The target was the antibiotic biosynthesis monooxygenase from Flavobacteriales.

Target sequence: MLTYWKNGQAPSAPFFAVIFVSKKTDELEGYAAMDDLLMNEAQKQMGFLGYSSVSNSEGGIFISYWASREAIDIWRKHTDHQVAKQKAPRQWYQYYLSIISEVSSVREFHKNIQAMAE

Starting minibinder sequence: SGAEEWLGSFEDIFDLVRALKRMSNDELRAMRAALQEVVEEAERDPDGGDTLFLAMFAMAVIRAELRRRARAAQ

In silico complex, binder last:
């Protein structure tokens, strides 16, 4: 499953997306533990709406969805405080790109989920 | 506590991870138990957020390492 919505379906626009594109190095000691911990914390944050993720051996794209820019700023401040001070991103990533975008519309299709919506 | 002071002695999380990976299974289980107490105390402390995060991180590393060792022994 590529996408998780906290409330089971895509929320009404507008909302926000943080798009994280990365390529990983071979130096991933601690990465999986940190990733699991931060993902679990993100899902508990006020304003978290869900995420989409795809990855392979070269890298990946991770998109988190948020109800407000304020929620993003609080979350980023937390992660910068905990992760960036440890210099771990310099060792884990060969490249990364982080984009904040506003979502003005959304459409989602599930082959069969609508049959249960009545 | 001794586990909390030990955690705070590392300047680099990679050194922390490597130190944990050098422990025996018995040492890892003992450290996990001690860190659980650090987590519980830090959860009640309004200034305990950094300690809580680091202790939870260390516990996640211990869990992953013990699982890795168990699979390698099969």
């Amino acid at each position: 499953m590529l996408t998780y919505w906290k409330n089971g379906q895509a929320p009404s626009a507008p909302f926000f997306a943080v798009i994280f594109v990365s390529k990983k190095t071979d130096e991933l000691e601690g990465y999986a533990a940190m990733d699991d911990l931060l993902m679990n914390e993100a899902q508990k944050q006020m304003g978290f709406l869900g995420y989409s993720s795809v990855s392979n051996s070269e890298g990946g794209i991770f998109i988190s969805y948020w109800a407000s820019r304020e929620a993003i700023d609080i979350w980023r401040k937390h992660t910068d405080h905990q992760v960036a001070k440890q210099k771990a991103p310099r060792q884990w990533y060969q490249y990364y790109l982080s984009i904040i975008s506003e979502v003005s519309s959304v459409r989602e299709f599930h082959k069969n989920i609508q049959a249960m919506a009545e | 506590s001794g586990a909390e002071e030990w955690l705070g002695s590392f300047e680099d999380i990679f050194d922390l991870v490597r130190a944990l990976k050098r422990m025996s299974n018995d040492e890892l289980r003992a450290m996990r138990a001690a860190l659980q107490e650090v987590v519980e105390e830090a959860e009640r402390d309004p200034d305990g957020g950094d300690t809580l995060f680091l202790a939870m991180f260390a516990m996640a590393v211990i869990r992953a390492e013990l699982r890795r060792r168990a699979r390698a022994a099969q």

Every structure and effect described here came from a computed prediction of the interface, not from measurement.

Round 1 made the replacement D50T in helix 4 of the starting design, the first baseline. Binder Asp50 hydrogen-bonded to target His81 and Gln82, lay against that histidine, and formed a salt bridge with target Lys85. The variant was a poorer predicted binder and was set aside. It could not be placed reliably on the target, probably because threonine lacks the charge and reach of aspartate.

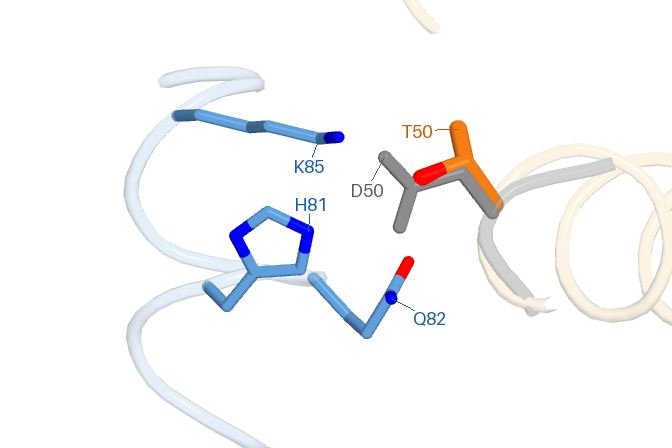
D50T is overlaid on the earlier pose, with the old side chain gray, the new one orange, and target His81, Gln82 and Lys85 blue. Each close-up shows one of several predicted models, with close polar atoms joined by dashes; the discussion ignores those that don't recur across predictions.

Round 2 combined D12N, K21R and D50G. In the binder, loop residue Asp12 grazed target Gln86, Lys21 in helix 2 paired with target Glu29, and Asp50 made the polar contacts just described. Predicted binding was reduced, and no dependable arrangement emerged. Loss of the Asp50 carboxylate was a plausible cause, although the three effects could not be separated.

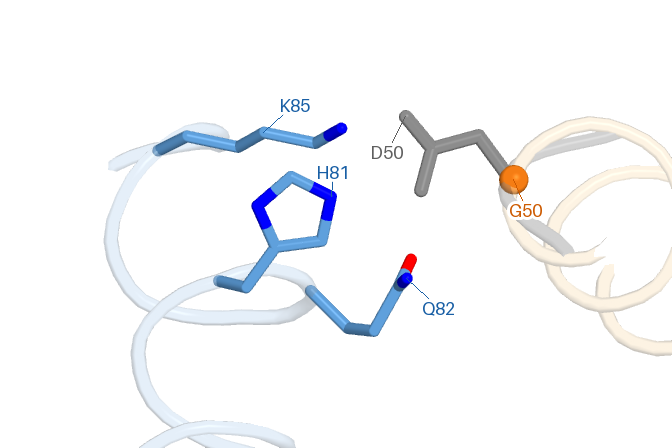
D50G is overlaid on the earlier pose beside target His81, Gln82 and Lys85.

Round 3 tested F53Y in helix 4. Binder Phe53 nestled among target Met34, Leu37, Leu38, Glu41 and Gln82. The replacement was expected to hurt, and it left the binder's position uncertain. Tyrosine adds only a hydroxyl, but this largely hydrophobic site may have offered that group neither room nor a well-placed partner.

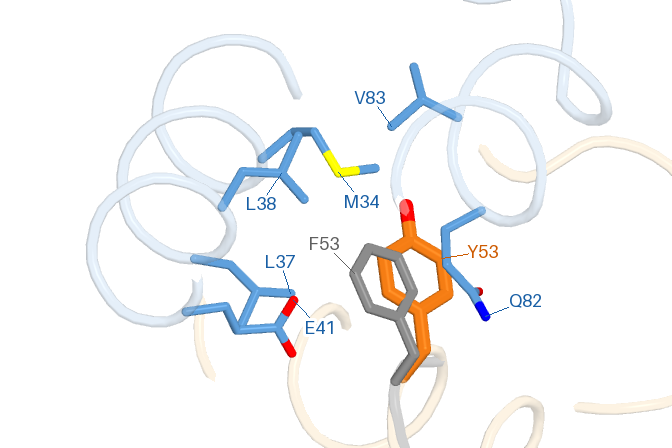
F53Y is superimposed on the earlier pose among target Met34, Leu37, Leu38, Glu41 and Gln82.

Round 4 introduced G for F in helix 2, the replacement F14G. The ring of binder Phe14 rested on target Glu29, Ala88, Gln91 and Trp92. The change was predicted to destabilize the complex, and no trustworthy binding mode was found. Glycine removes the whole side chain and favors helices poorly, so both packing and local structure may have suffered.

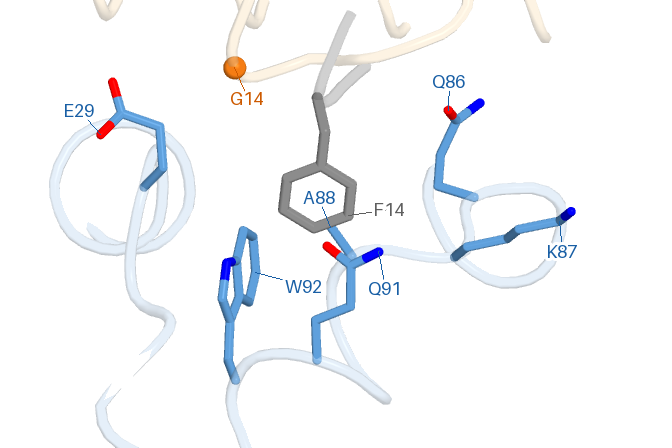
F14G is shown with target Glu29, Ala88, Gln91 and Trp92.

Round 5 made A60N in helix 4, where binder Ala60 only brushed target Ala33. Predicted binding was greatly improved, and this variant became the baseline. Asn60 lay against Ala33 and hydrogen-bonded to its backbone. The longer amide side chain apparently turned a marginal contact into a specific one. Even a target residue with a nonpolar side chain offers polar partners in its main chain.

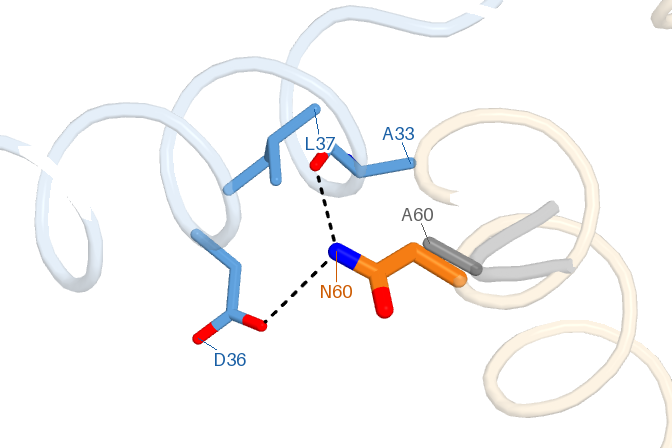
A60N is shown with target Ala33, Asp36 and Leu37.

Round 6 tried F53R. In this baseline, binder Phe53 touched target Met34, Leu37, Leu38, Glu41, His78 and Gln82. The replacement was predicted to be severely damaging, and the binder had no reliable placement. Burying a charge among methionine and leucines probably cost more than any pairing with Glu41 could repay.

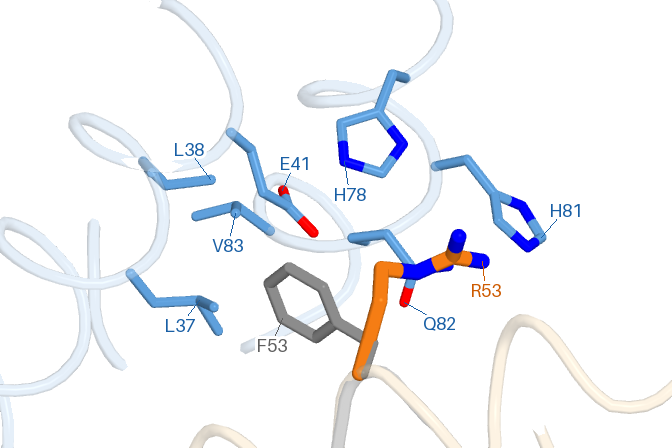
F53R is overlaid on the earlier pose near target Leu37, Leu38, Glu41, His78 and Gln82.

Round 7 examined F14I, at a binder phenylalanine then contacting target Glu29, Ala88 and Gln91. Predicted binding was essentially unchanged, and the baseline kept Phe14. Ile14 touched target Glu29, Pro89 and Trp92. Elsewhere, binder Ile13 reached target Pro89, binder Arg18 formed a salt bridge with Glu29, and binder Asp50 leaned on target Lys85. Together with the glycine result, this suggested that position 14 needed hydrophobic bulk but not necessarily a ring.

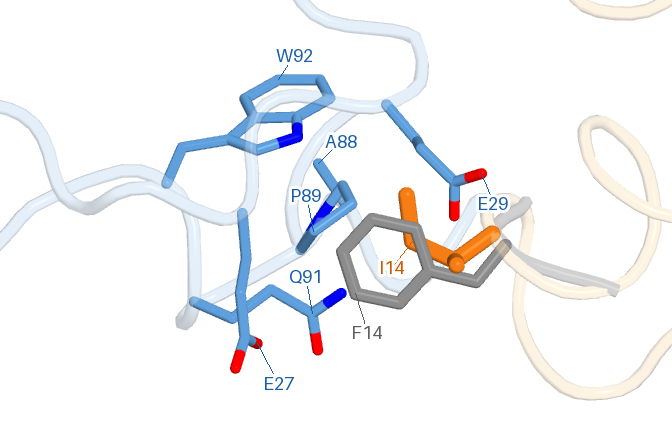
F14I is shown with target Glu29, Ala88, Pro89, Gln91 and Trp92.

Round 8 made I13Q in helix 2. Binder Ile13 sat against target Gln86, Ala88 and Trp92. The variant was a much poorer predicted binder, with no well-defined complex. A polar amide was probably a bad substitute for a branched hydrocarbon beside alanine and tryptophan.

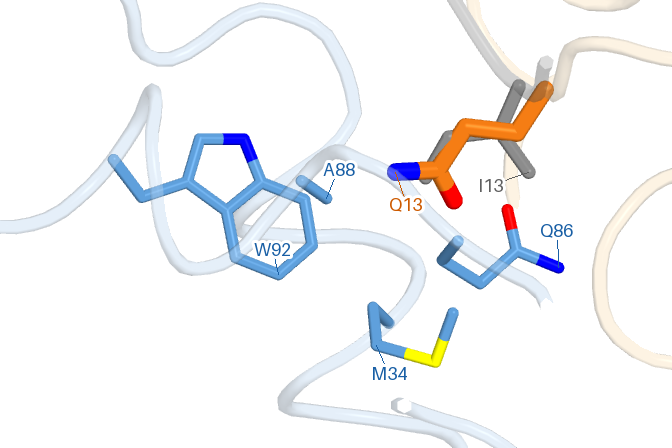
I13Q is shown with target Met34, Gln86, Ala88 and Trp92.

Round 9 tested L52R in helix 4, where binder Leu52 had no consistent contact with the target. The replacement was predicted to be advantageous and joined A60N in the baseline. Arg52 formed a salt bridge with target Glu41, although it also approached the positive charge of target Lys44. The attraction presumably outweighed that repulsion.

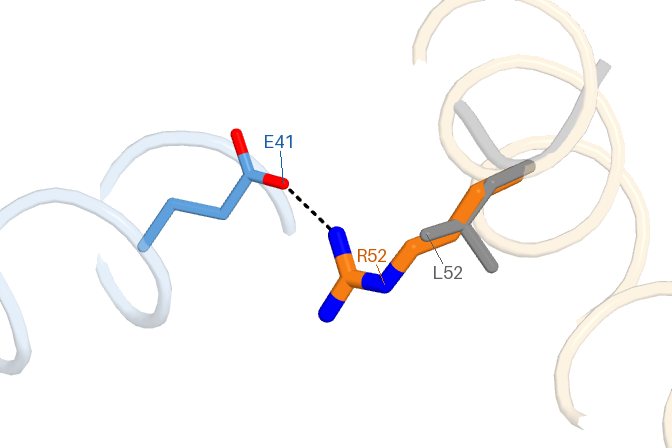
L52R is shown with target Glu41.

Round 10 applied D50G alone. Binder Asp50 still hydrogen-bonded to target His81 and Gln82 and rested against the histidine. Predicted binding was sharply reduced. Gly50 kept only a glancing contact with Gln82, and binder Phe53 lost its contact with target His78. Since threonine had also fared poorly, the aspartate seemed to supply specific hydrogen bonds and perhaps to help seat the nearby ring.

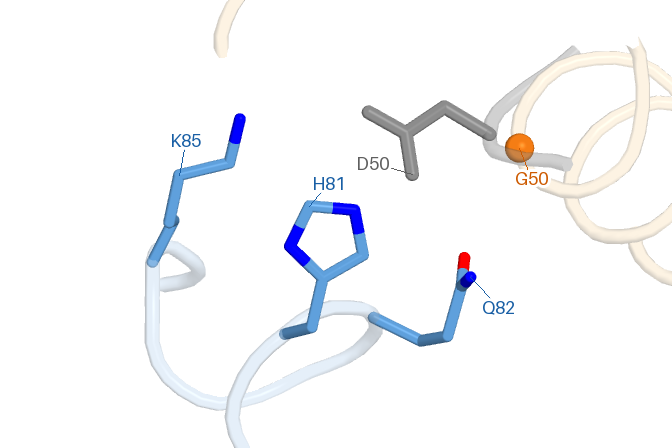
D50G is shown with target His81, Gln82 and Lys85.

Round 11 introduced I13K, where binder Ile13 contacted target Ala88 and Trp92. This was expected to hurt badly, and the binder could not be positioned with confidence. As with glutamine, the likely problem was a water-loving group at a hydrophobic contact, this time with a full charge.

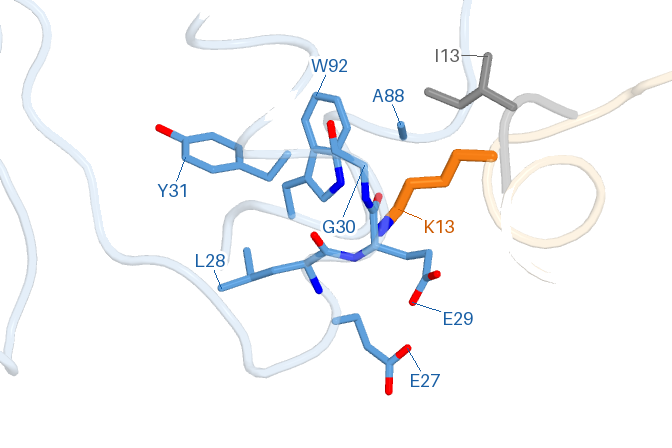
I13K is superimposed on the earlier pose near target Glu29, Gly30, Ala88 and Trp92.

Round 12 combined F14Y, R52G and F57Y. Binder Phe14 touched target Glu29, Ala88 and Gln91, binder Arg52 paired with target Glu41, and binder Phe57 in helix 4 covered target Gly30, Ala33 and Met34. The combination was a poorer predicted binder. Tyr14 kept the same partners, while Tyr57 added target Leu37 and a hydrogen bond to the Gly30 backbone. Binder Asp12 also gained a hydrogen bond to the backbone of target Lys87, but Gly52 made no lasting contact. The lost salt bridge, or a glycine within the helix, may have outweighed these gains, though the tyrosines could also have contributed.

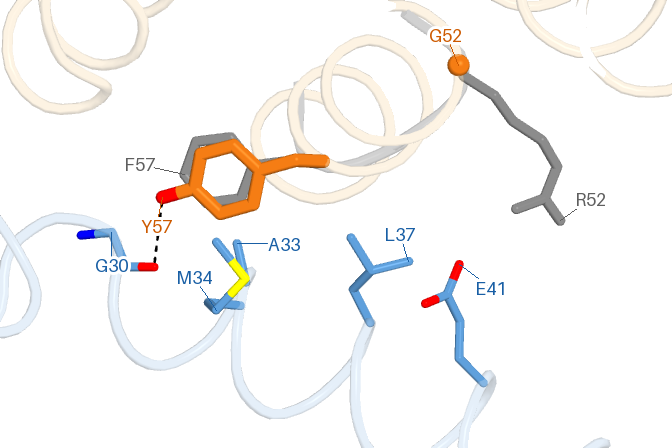
F57Y and R52G are shown with target Gly30, Ala33, Met34, Leu37 and Glu41.

Round 13 brought together K21L, F53L and V61A. Binder Lys21 paired with target Glu29, binder Phe53 filled the site around target Met34, Leu37 and Leu38, and binder Val61 in helix 4 skimmed target Ala33. The set was predicted to destabilize the complex strongly, leaving its geometry unresolved. Removing a salt bridge while shrinking a central hydrophobic residue was a plausible explanation, but no single replacement could be blamed.

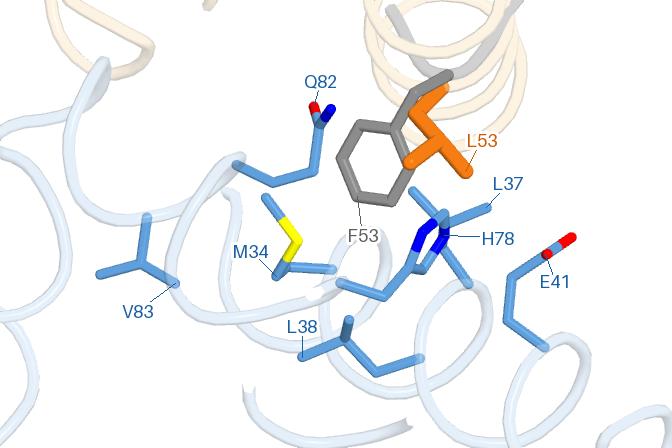
F53L is shown with target Met34, Leu37, Leu38, His78 and Gln82.

Round 14 tested F57I. The ring of binder Phe57 lay across target Gly30, Ala33 and Met34. Predicted binding was greatly reduced. Ile57 touched target Met34 and Leu37 but no longer Gly30 or Ala33. New contacts from binder Ile13 to target Gly30 and Gln86, and from binder Asp50 to target Lys85, did not compensate. A broad ring probably covered the small glycine and alanine better than a branched chain could.

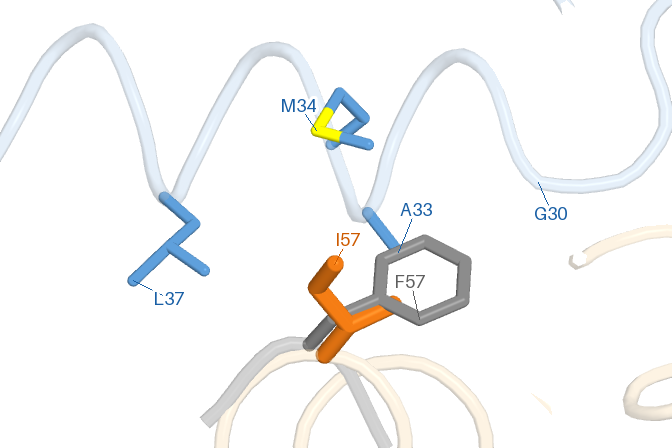
F57I is shown with target Gly30, Ala33, Met34 and Leu37.

Round 15 combined R52E, F57A and N60K. These binder positions had supplied, respectively, the salt bridge to target Glu41, the ring over target Gly30, Ala33 and Met34, and the hydrogen bond to the Ala33 backbone. The variant was a far poorer predicted binder and had no credible placement. Repulsion from Glu41, lost packing and a lost hydrogen bond could all have played a part.

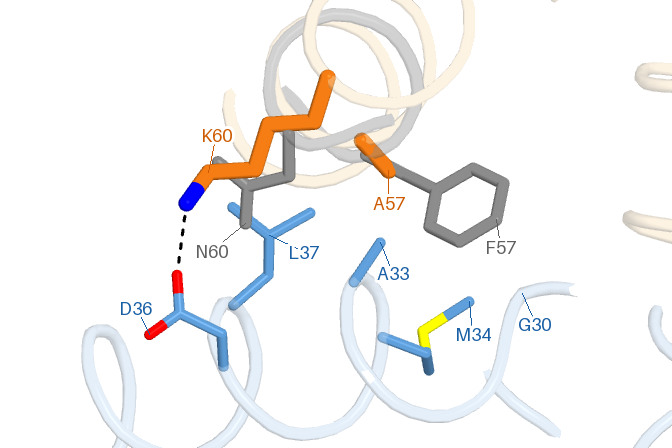
N60K and F57A are shown with target Gly30, Ala33, Met34, Asp36 and Leu37.

Round 16 made G49E, M56L and A64D, all in helix 4. Binder Gly49 grazed target Gln82, binder Met56 rested on target Leu37, and binder Ala64 had no regular partner. Together they were expected to help, and all three entered the baseline. Leu56 retained the Leu37 contact, Asp64 lightly touched target Ala32 and Ala33, and Glu49 sat near the like-charged target Glu41. These contacts did not explain the gain, and none of the replacements was tested alone.

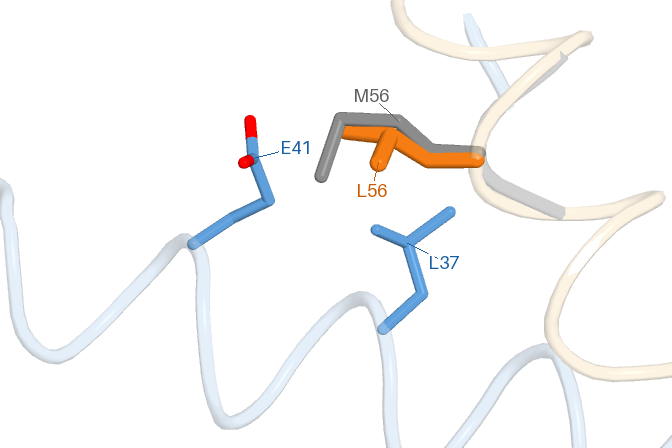
M56L is shown with target Leu37 and Glu41.

Round 17 applied I13K to this baseline, in which binder Ile13 still lay against target Ala88 and Trp92. The replacement was predicted to be damaging, though less so than in round 11, and was not kept. Lys13 touched target Met34 and Gln86 instead. Target His78 lost its contact with binder Phe53 and gained one with binder Glu49, while binder Arg52 came close to the like charge of target Lys44. Lysine again seemed unable to take over isoleucine's hydrophobic role.

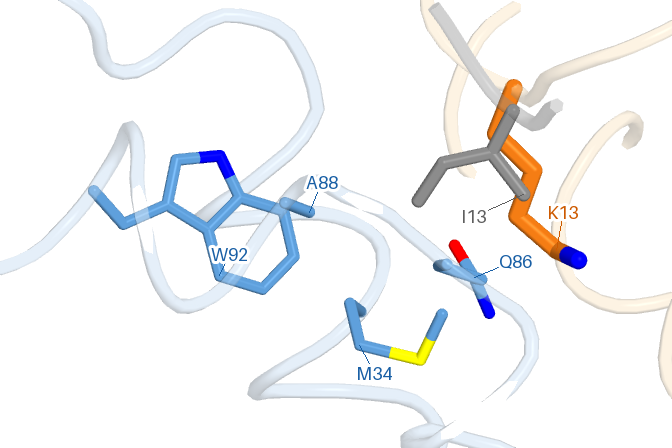
I13K is shown with target Met34, Gln86, Ala88 and Trp92.

The best design overall was the round 16 variant, a far better predicted binder than the start, carrying G49E, L52R, M56L, A60N and A64D.

Final sequence: SGAEEWLGSFEDIFDLVRALKRMSNDELRAMRAALQEVVEEAERDPDGEDTRFLALFAMNVIRDELRRRARAAQ

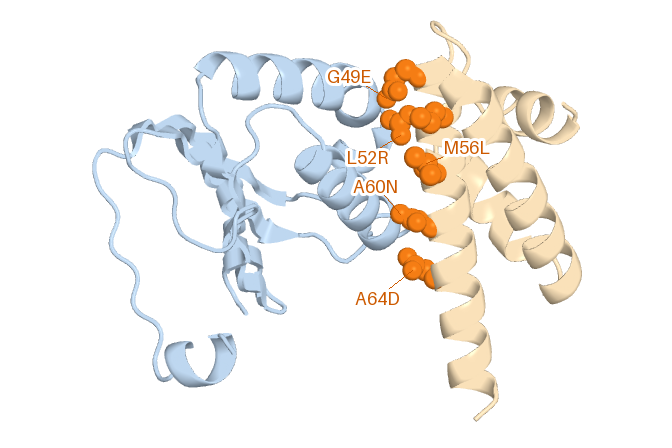
The final complex is shown with the target pale blue, the binder pale orange, and side chains that differ from the start as orange spheres.

The predictions favored a hydrophobic center on binder helices 2 and 4. In helix 4, they preferred Phe53 against target Met34, Leu37 and Leu38, and Phe57 over target Gly30, Ala33 and Met34, with leucine or methionine at position 56 beside Leu37. In helix 2, they favored Ile13 against target Ala88 and Trp92, and a bulky nonpolar residue, phenylalanine or isoleucine, at position 14.

Around that center, they favored well-matched polar groups on the binder: Asp50 for target His81 and Gln82, Asn60 for the backbone of target Ala33, and Arg52 for target Glu41. The final model also placed binder Val17 and Lys21 against target Glu29 and paired binder Arg63 with target Asp36, though their separate contributions were untested. The predictions argued against polar or charged groups at binder positions 13 and 53, glycine at 14, glycine or threonine at 50, and isoleucine in place of the ring at 57.